Target, a ParE-like toxin domain-containing protein from the PVC group: MTSHALKSFWKCYDKLPAHIQKLADKNFALFKGNPWHPSLGFSKKGEIYTVEIGRSYRALARERNGHYYWFWIGTHEEYNKFQF

Starting minibinder, 93 residues: HMSLKEEIQNLLQVQIEISLFELYNALGGKITPEDMIKHPEENVKNLEDLPPGSVILSVGASFDEKKNVAKVRVHVREKNGEETDYDIEVPHQ

A model of the two together, with the target as the first chain:
Amino acid sequence: MTSHALKSFWKCYDKLPAHIQKLADKNFALFKGNPWHPSLGFSKKGEIYTVEIGRSYRALARERNGHYYWFWIGTHEEYNKFQF
Amino acid sequence: HMSLKEEIQNLLQVQIEISLFELYNALGGKITPEDMIKHPEENVKNLEDLPPGSVILSVGASFDEKKNVAKVRVHVREKNGEETDYDIEVPHQ
């Protein structure tokens, strides 16, 4: 599974608590091996793909031609404000 | 087995779509990114003229209610170091 983390993703990532950064790193390693790993909660809303980073964080991607482009990571509360 | 050209095209298209998604949310979810880009092949065609070795520095999008179009500006640094803006109008349908 091919994944890319865009500049906008890293801007969000740099603001995260260190323990969430570590969990995100773990989850993106899991995604590479098996995007359907149950802890990821990998799903699609509209044209946006999501994964869970623990209980309180989410990451967003767009997909094109089998490549995933992660562009945002943030709190579940922020995620719930998105319109999909 | 994507070619380099296809990888660049995917990245360009995805950056436009992300900018439109961000605009959609800033507008309170009134027009979806997919509605703004009804024909992705038209967007790719509009960006196919980017010189090889170009780097996208930023993508911005706005909605012109009078014309009923999304206006997309792609700011690019070319291989020779020159920076150029490419303007695209995507009809809303």
């Amino acid at each position: 599974m091919t994944s890319h983390a865009l500049k906008s993703f890293w801007k969000c990532y740099d603001k995260l608590p260190a323990h969430i950064q570590k969990l995100a790193d773990k989850n993106f390693a899991l995604f590479k091996g098996n995007p359907w790993h149950p802890s990821l909660g990998f799903s699609k809303k509209g044209e946006i793909y999501t994964v869970e980073i623990g209980r309180s964080y989410r990451a967003l991607a767009r997909e094109r031609n089998g490549h995933y482009y992660w562009f945002w990571i943030g709190t579940h509360e922020e995620y719930n404000k998105f319109q999909f | 087995h994507m070619s380099l050209k296809e990888e660049i095209q995917n990245l360009l298209q995805v950056q436009i779509e992300i900018s439109l998604f961000e605009l959609y949310n800033a507008l309170g979810g009134k027009i979806t990114p997919e509605d703004m880009i009804k024909h992705p092949e038209e967007n790719v065609k509009n960006l196919e003229d980017l010189p090889p070795g170009s780097v996208i520095l930023s993508v911005g999008a706005s909605f012109d209610e009078k014309k009923n179009v999304a206006k997309v500006r792609v700011h690019v640094r070319e291989k020779n170091g020159e920076e150029t803006d490419y303007d695209i109008e995507v009809p809303h349908q």

The target's site combines strand residues (I48, R62, R64, H67, Y69, F71), loop residues (L6, N65, F82, Q83, F84) and helical lysines (K7, K11, K81). All structures and binding changes here come from a prediction model, not from measurement. Each trial alters the template, the best binder so far.

## Trial 1

Problem: What follows from changing E to M at position 22 and E to Q at position 41, in the binder's first and second helices?

Solution: Computed binding goes up, and this becomes the template. The starting binder has no reliable placement; now M22 rests against target F82, while Q41 makes no lasting contact. Methionine plausibly suits an aromatic neighbour better than glutamate does, but neither change is tested alone.

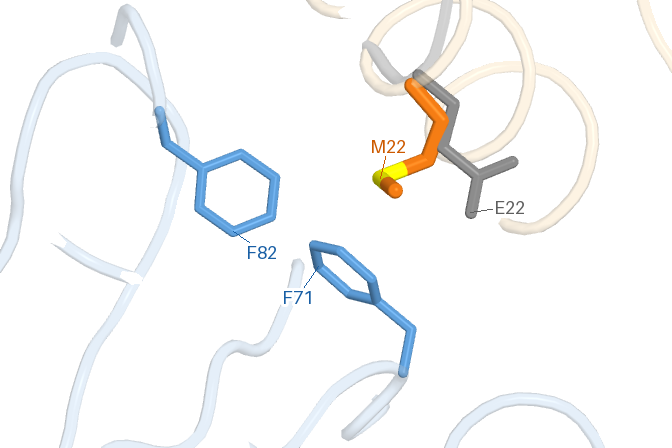
E to M at position 22, old side chain gray and new orange, with target F71 and F82 in blue. Here and below, any dashes link polar atoms that lie close in one sampled model; only those that persist from model to model count as bonds in the text.

## Trial 2

Problem: How does the first helix take Q to E at position 13, E to K at position 17 and F to E at position 21?

Solution: Computed binding falls sharply, leaving no dependable pose. In the template, Q13 meets target R64, E17 forms a salt bridge with target R62, and F21 nestles among target I48, F71, F82 and F84. Charge repulsion at 17 and a buried charge at 21 are both plausible causes.

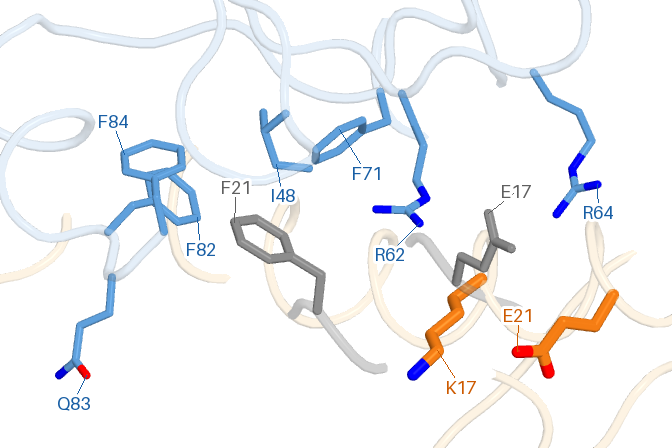
F to E at position 21 and E to K at position 17, overlaid on the template's pose, with target I48, R62, F71, F82 and F84.

## Trial 3

Problem: What about L to V at position 11, V to L at position 14 and E to Q at position 17?

Solution: These are predicted to destabilize the complex greatly, and placement becomes uncertain. The template's L11 and V14 lie against target Y69, with V14 also meeting target R64. Reshaping that fit may matter, as may removing the charge facing target R62.

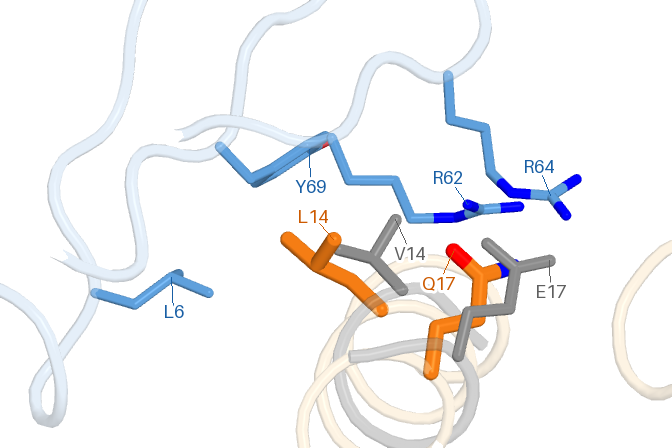
V to L at position 14 and E to Q at position 17, on the template's pose, with target R62, R64 and Y69.

## Trial 4

Problem: What do I to Y at position 18 and F to L at position 21 do?

Solution: Computed binding goes down, with no clear docking. The template's I18 contacts target R62 and F71. Tyrosine may crowd that spot, while leucine may fill the target's aromatic patch less well than phenylalanine.

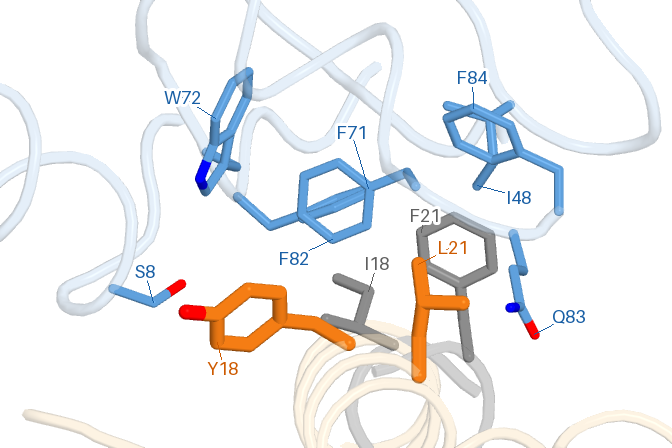
I to Y at position 18 and F to L at position 21, with target I48, F71, F82 and F84.

## Trial 5

Problem: Does E to D at position 78, in the second strand, matter?

Solution: It is predicted to stabilize the complex and is carried forward. Neither acid touches the target consistently, so contacts do not explain the gain.

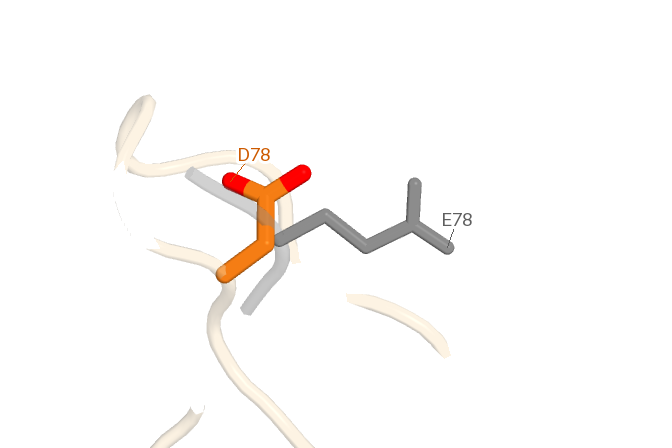
E to D at position 78, with no target residue close enough to draw.

## Trial 6

Problem: What comes of S to K at position 19, in the first helix?

Solution: Computed binding drops steeply, and the pose becomes unreliable. S19 has no stable partner on the target, so contacts offer no explanation; a long, positive side chain might disturb the binder itself.

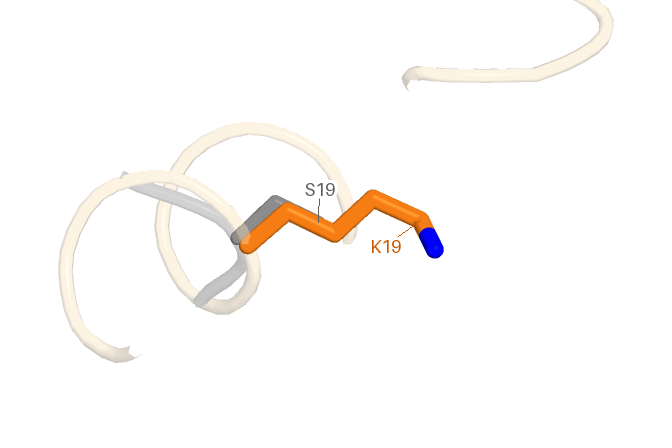
S to K at position 19, with no target residue nearby.

## Trial 7

Problem: How do Q to V at position 13, Q to K at position 15 and, in a loop, G to V at position 28 fare?

Solution: They are predicted to destabilize the complex severely, leaving its arrangement uncertain. In the template, Q13 leans on target R64, Q15 grazes target L6, and G28's backbone hydrogen-bonds to target Q83. Valine may suit neither the helix nor a glycine's place in a loop, but the effects cannot be separated.

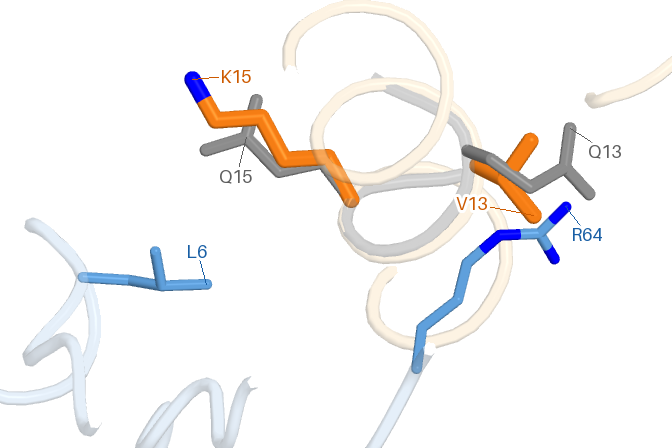
Q to V at position 13 and Q to K at position 15, with target L6 and R64.

## Trial 8

Problem: What does I to Y at position 18 do alone?

Solution: Computed binding goes far down, without a trustworthy pose. The space beside target R62 and F71 apparently suits isoleucine better than a large, polar-tipped ring. The loss is milder in trial 4, perhaps because the binder's smaller L21 leaves room.

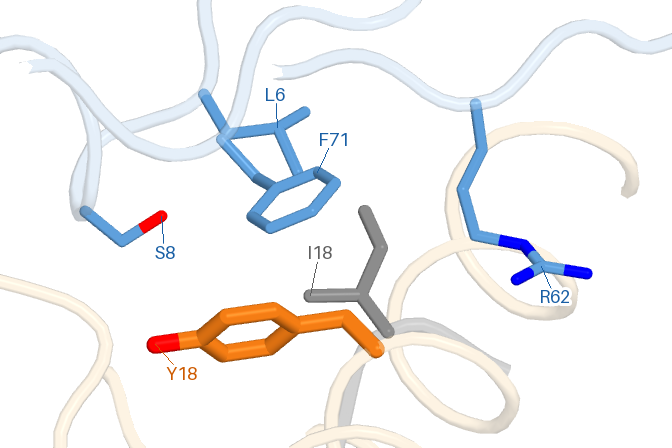
I to Y at position 18, with target L6, S8, R62 and F71.

## Trial 9

Problem: What results from M to L at position 2, Q to E at position 15 and N to A at position 25?

Solution: The set is predicted to destabilize the complex. Position 2, in a loop, still meets target H67, and 15 still brushes target L6. In the first helix, A25 stays against target F82 but lacks asparagine's hydrogen bond to the target's Q83 backbone, a possible cause.

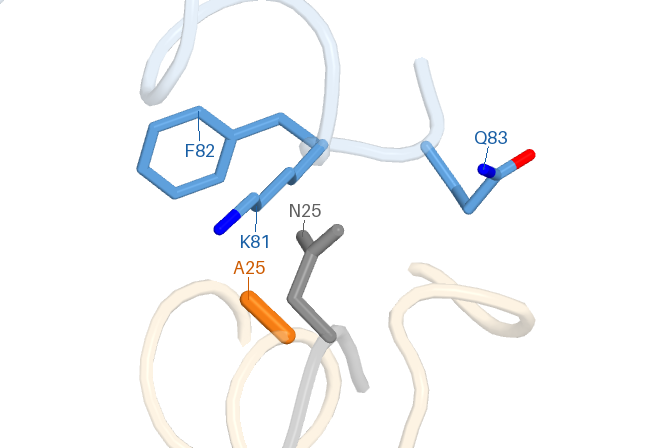
N to A at position 25, with target K81, F82 and Q83.

## Trial 10

Problem: And Q to N at position 15, a shorter amide?

Solution: Computed binding declines. Both residues only skim target L6, and binder N10 gains contact with target N65, so the contacts leave this loss unexplained.

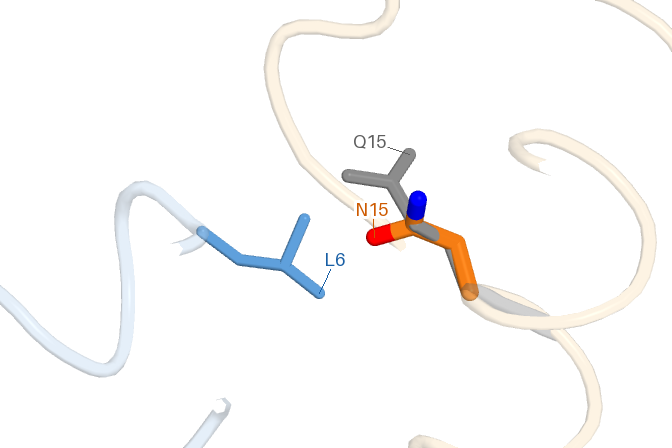
Q to N at position 15, with target L6.

## Trial 11

Problem: What happens with P to A at position 40 (second helix), G to E at position 60 (first strand) and A to L at position 70 (second strand)?

Solution: Computed binding rises greatly, giving a new template. None of these positions steadily touches the target, before or after, but the binder's loop residue D49 now meets target L6 and K7 and hydrogen-bonds to the K7 backbone. Proline often disrupts helices and glycine strands, so the changes may together firm up the fold.

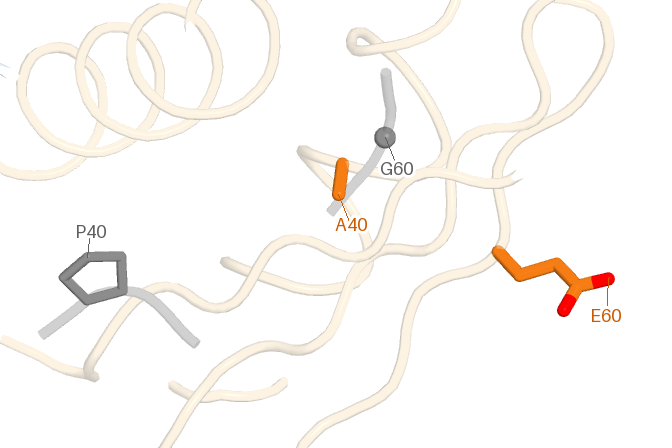
P to A at position 40 and G to E at position 60, the old binder overlaid on the new pose, with no target residue nearby.

## Trial 12

Problem: How does the loop respond to G to P at position 28?

Solution: Computed binding is about unchanged, so the template stays. Glycine's faint touch on target Q83 disappears, as does binder Y24's contact there, suggesting neither contributes much.

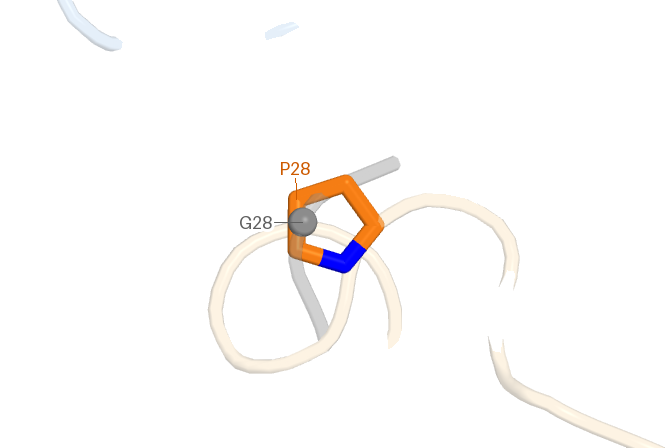
G to P at position 28, with no target residue in range.

## Trial 13

Problem: What is the effect of Y to W at position 24, in the first helix?

Solution: Predicted stability holds level, and the change is not kept. The larger ring retains target Q83 and also reaches target F84, with no evident benefit.

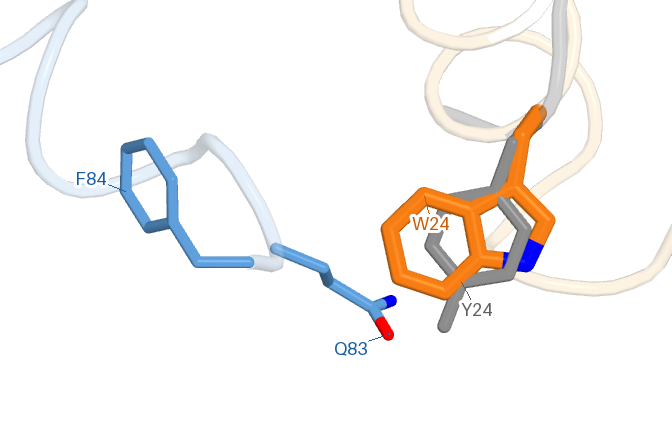
Y to W at position 24, with target Q83 and F84.

## Trial 14

Problem: What about N to M at position 25 with D to E at position 49?

Solution: The pair is predicted to destabilize the complex strongly. M25 touches target F82 and Q83 without asparagine's hydrogen bond, and E49 keeps target L6 but loses K7. Binder Y24 also leaves target Q83. Short polar side chains may be better placed to bond with the target's backbone.

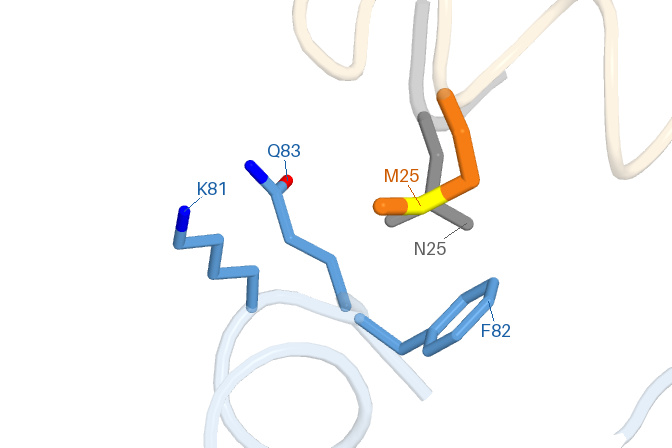
N to M at position 25, with target K81, F82 and Q83.

## Trial 15

Problem: Where do E to I at position 17, E to P at position 48 and D to Y at position 49 lead?

Solution: Computed binding plunges, and no convincing pose remains. Each change removes an acid facing a positive target residue: R62 for binder E17, and K7 for binder E48 and D49. Lost charge complementarity is a likely reason.

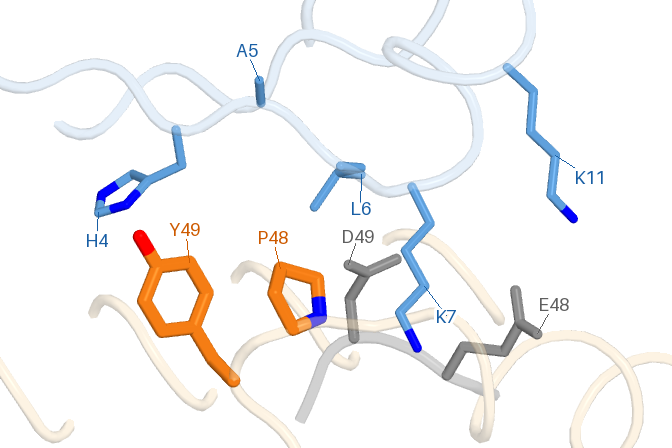
D to Y at position 49 and E to P at position 48, on the template's pose, with target L6, K7 and K11.

## Trial 16

Problem: What do N to Q at position 10, E to K at position 17 and I to T at position 18 yield?

Solution: Computed binding falls a long way, with docking unresolved. The template's N10 hydrogen-bonds to target R64 and N65, which a longer amide may miss. Lysine may repel target R62, and threonine offers target F71 less nonpolar surface.

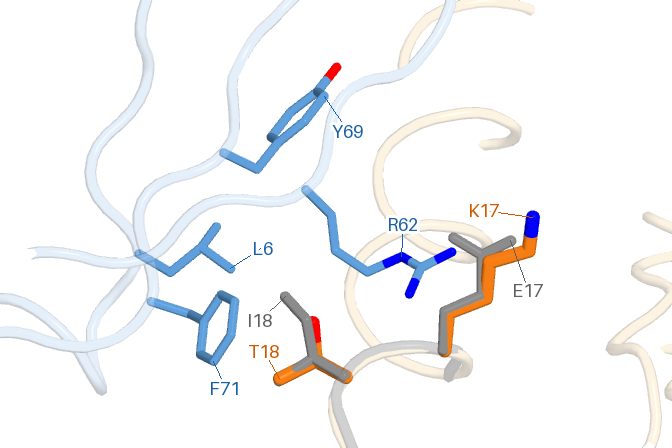
I to T at position 18 and E to K at position 17, on the template's pose, with target R62, Y69 and F71.

## Trial 17

Problem: How does Y to E at position 24 compare?

Solution: Computed binding stays about the same, and the template stands. Contact with target Q83 goes, while binder M22 picks up target F71. Position 24 seems to tolerate a ring or an acid.

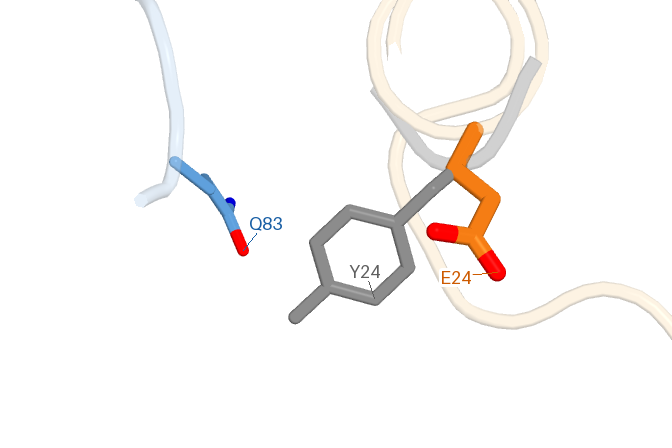
Y to E at position 24, with target Q83.

## Trial 18

Problem: What follows M to N at position 2 and N to E at position 25?

Solution: They are predicted to destabilize the complex. Binder N2 loses target H67, and binder Y24 loses target Q83. Yet E25 keeps target F82 and hydrogen-bonds to the target backbone at Q83 and now F84, while binder M22 gains target F71. Losing methionine's packing, or placing a charge at 25, may outweigh these additions.

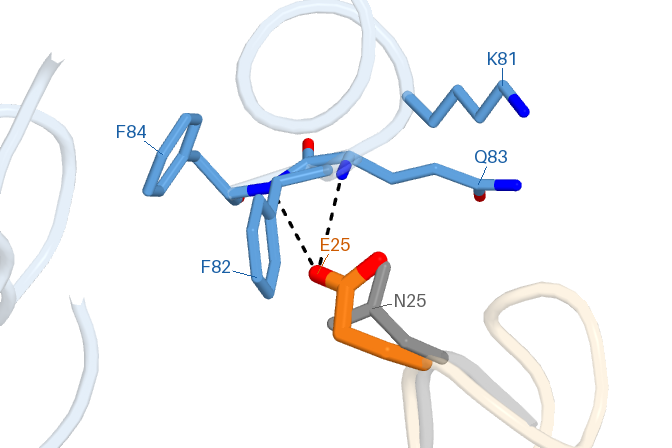
N to E at position 25, with target K81, F82, Q83 and F84.

## Trial 19

Problem: How do M to Q at position 2 and N to Y at position 10 fare?

Solution: Computed binding goes down. Q2 hardly reaches target H67, and Y10 holds target N65 but not R64. Target R64 also loses binder V14 and forms a salt bridge with binder E17, while binder M22 gains target F71. The new contacts apparently fail to compensate.

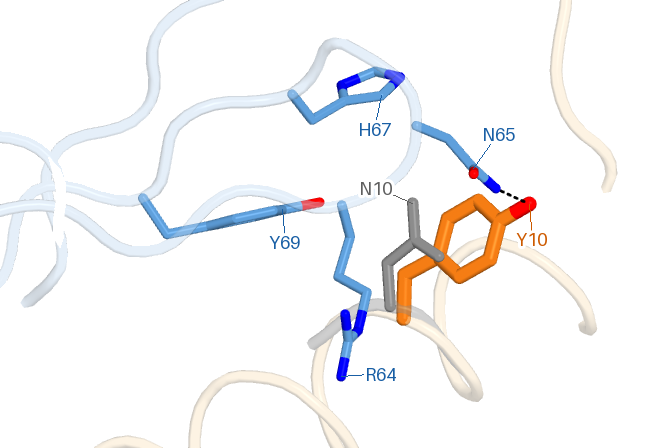
N to Y at position 10, with target R64, N65, H67 and Y69.

## The design and its target

The best design carries the changes from trials 1, 5 and 11, and is predicted to bind far better than the start, with a confidently modelled interface.

Its sequence: HMSLKEEIQNLLQVQIEISLFMLYNALGGKITPEDMIKHAQENVKNLEDLPPGSVILSVEASFDEKKNVLKVRVHVRDKNGEETDYDIEVPHQ

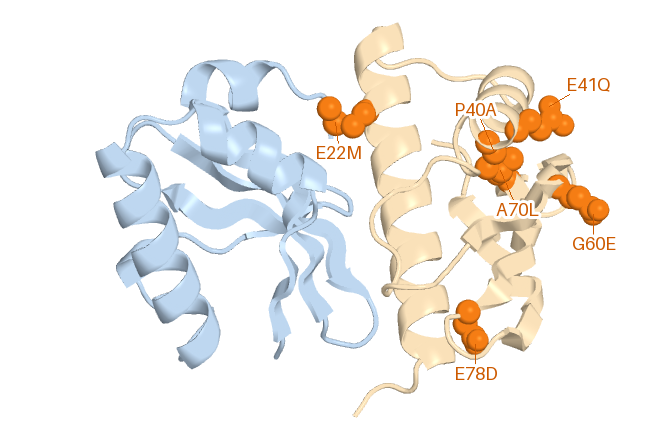
The whole final complex, target pale blue and binder pale orange, with side chains that differ from the start as orange spheres.

The predictions favor a binder helix with a nonpolar face: L11 and V14 on target Y69, I18 on target F71, F21 among target I48, F71, F82 and F84, and M22 on target F82. Around it they favor acids at 17, 48 and 49 facing target R62 and K7, hydrogen-bonding asparagines at 10 and 25, glutamine at 13 beside target R64, and a nonpolar residue at 2 for target H67. Most of these preferences are inferred from grouped changes.

Binder positions 24 and 28 allow some variety, and positions outside the interface can raise computed binding. The predictions disfavor tyrosine at 18, lysine at 19 and asparagine at 15, each tested alone, and every combination tried that removes the acid at 17.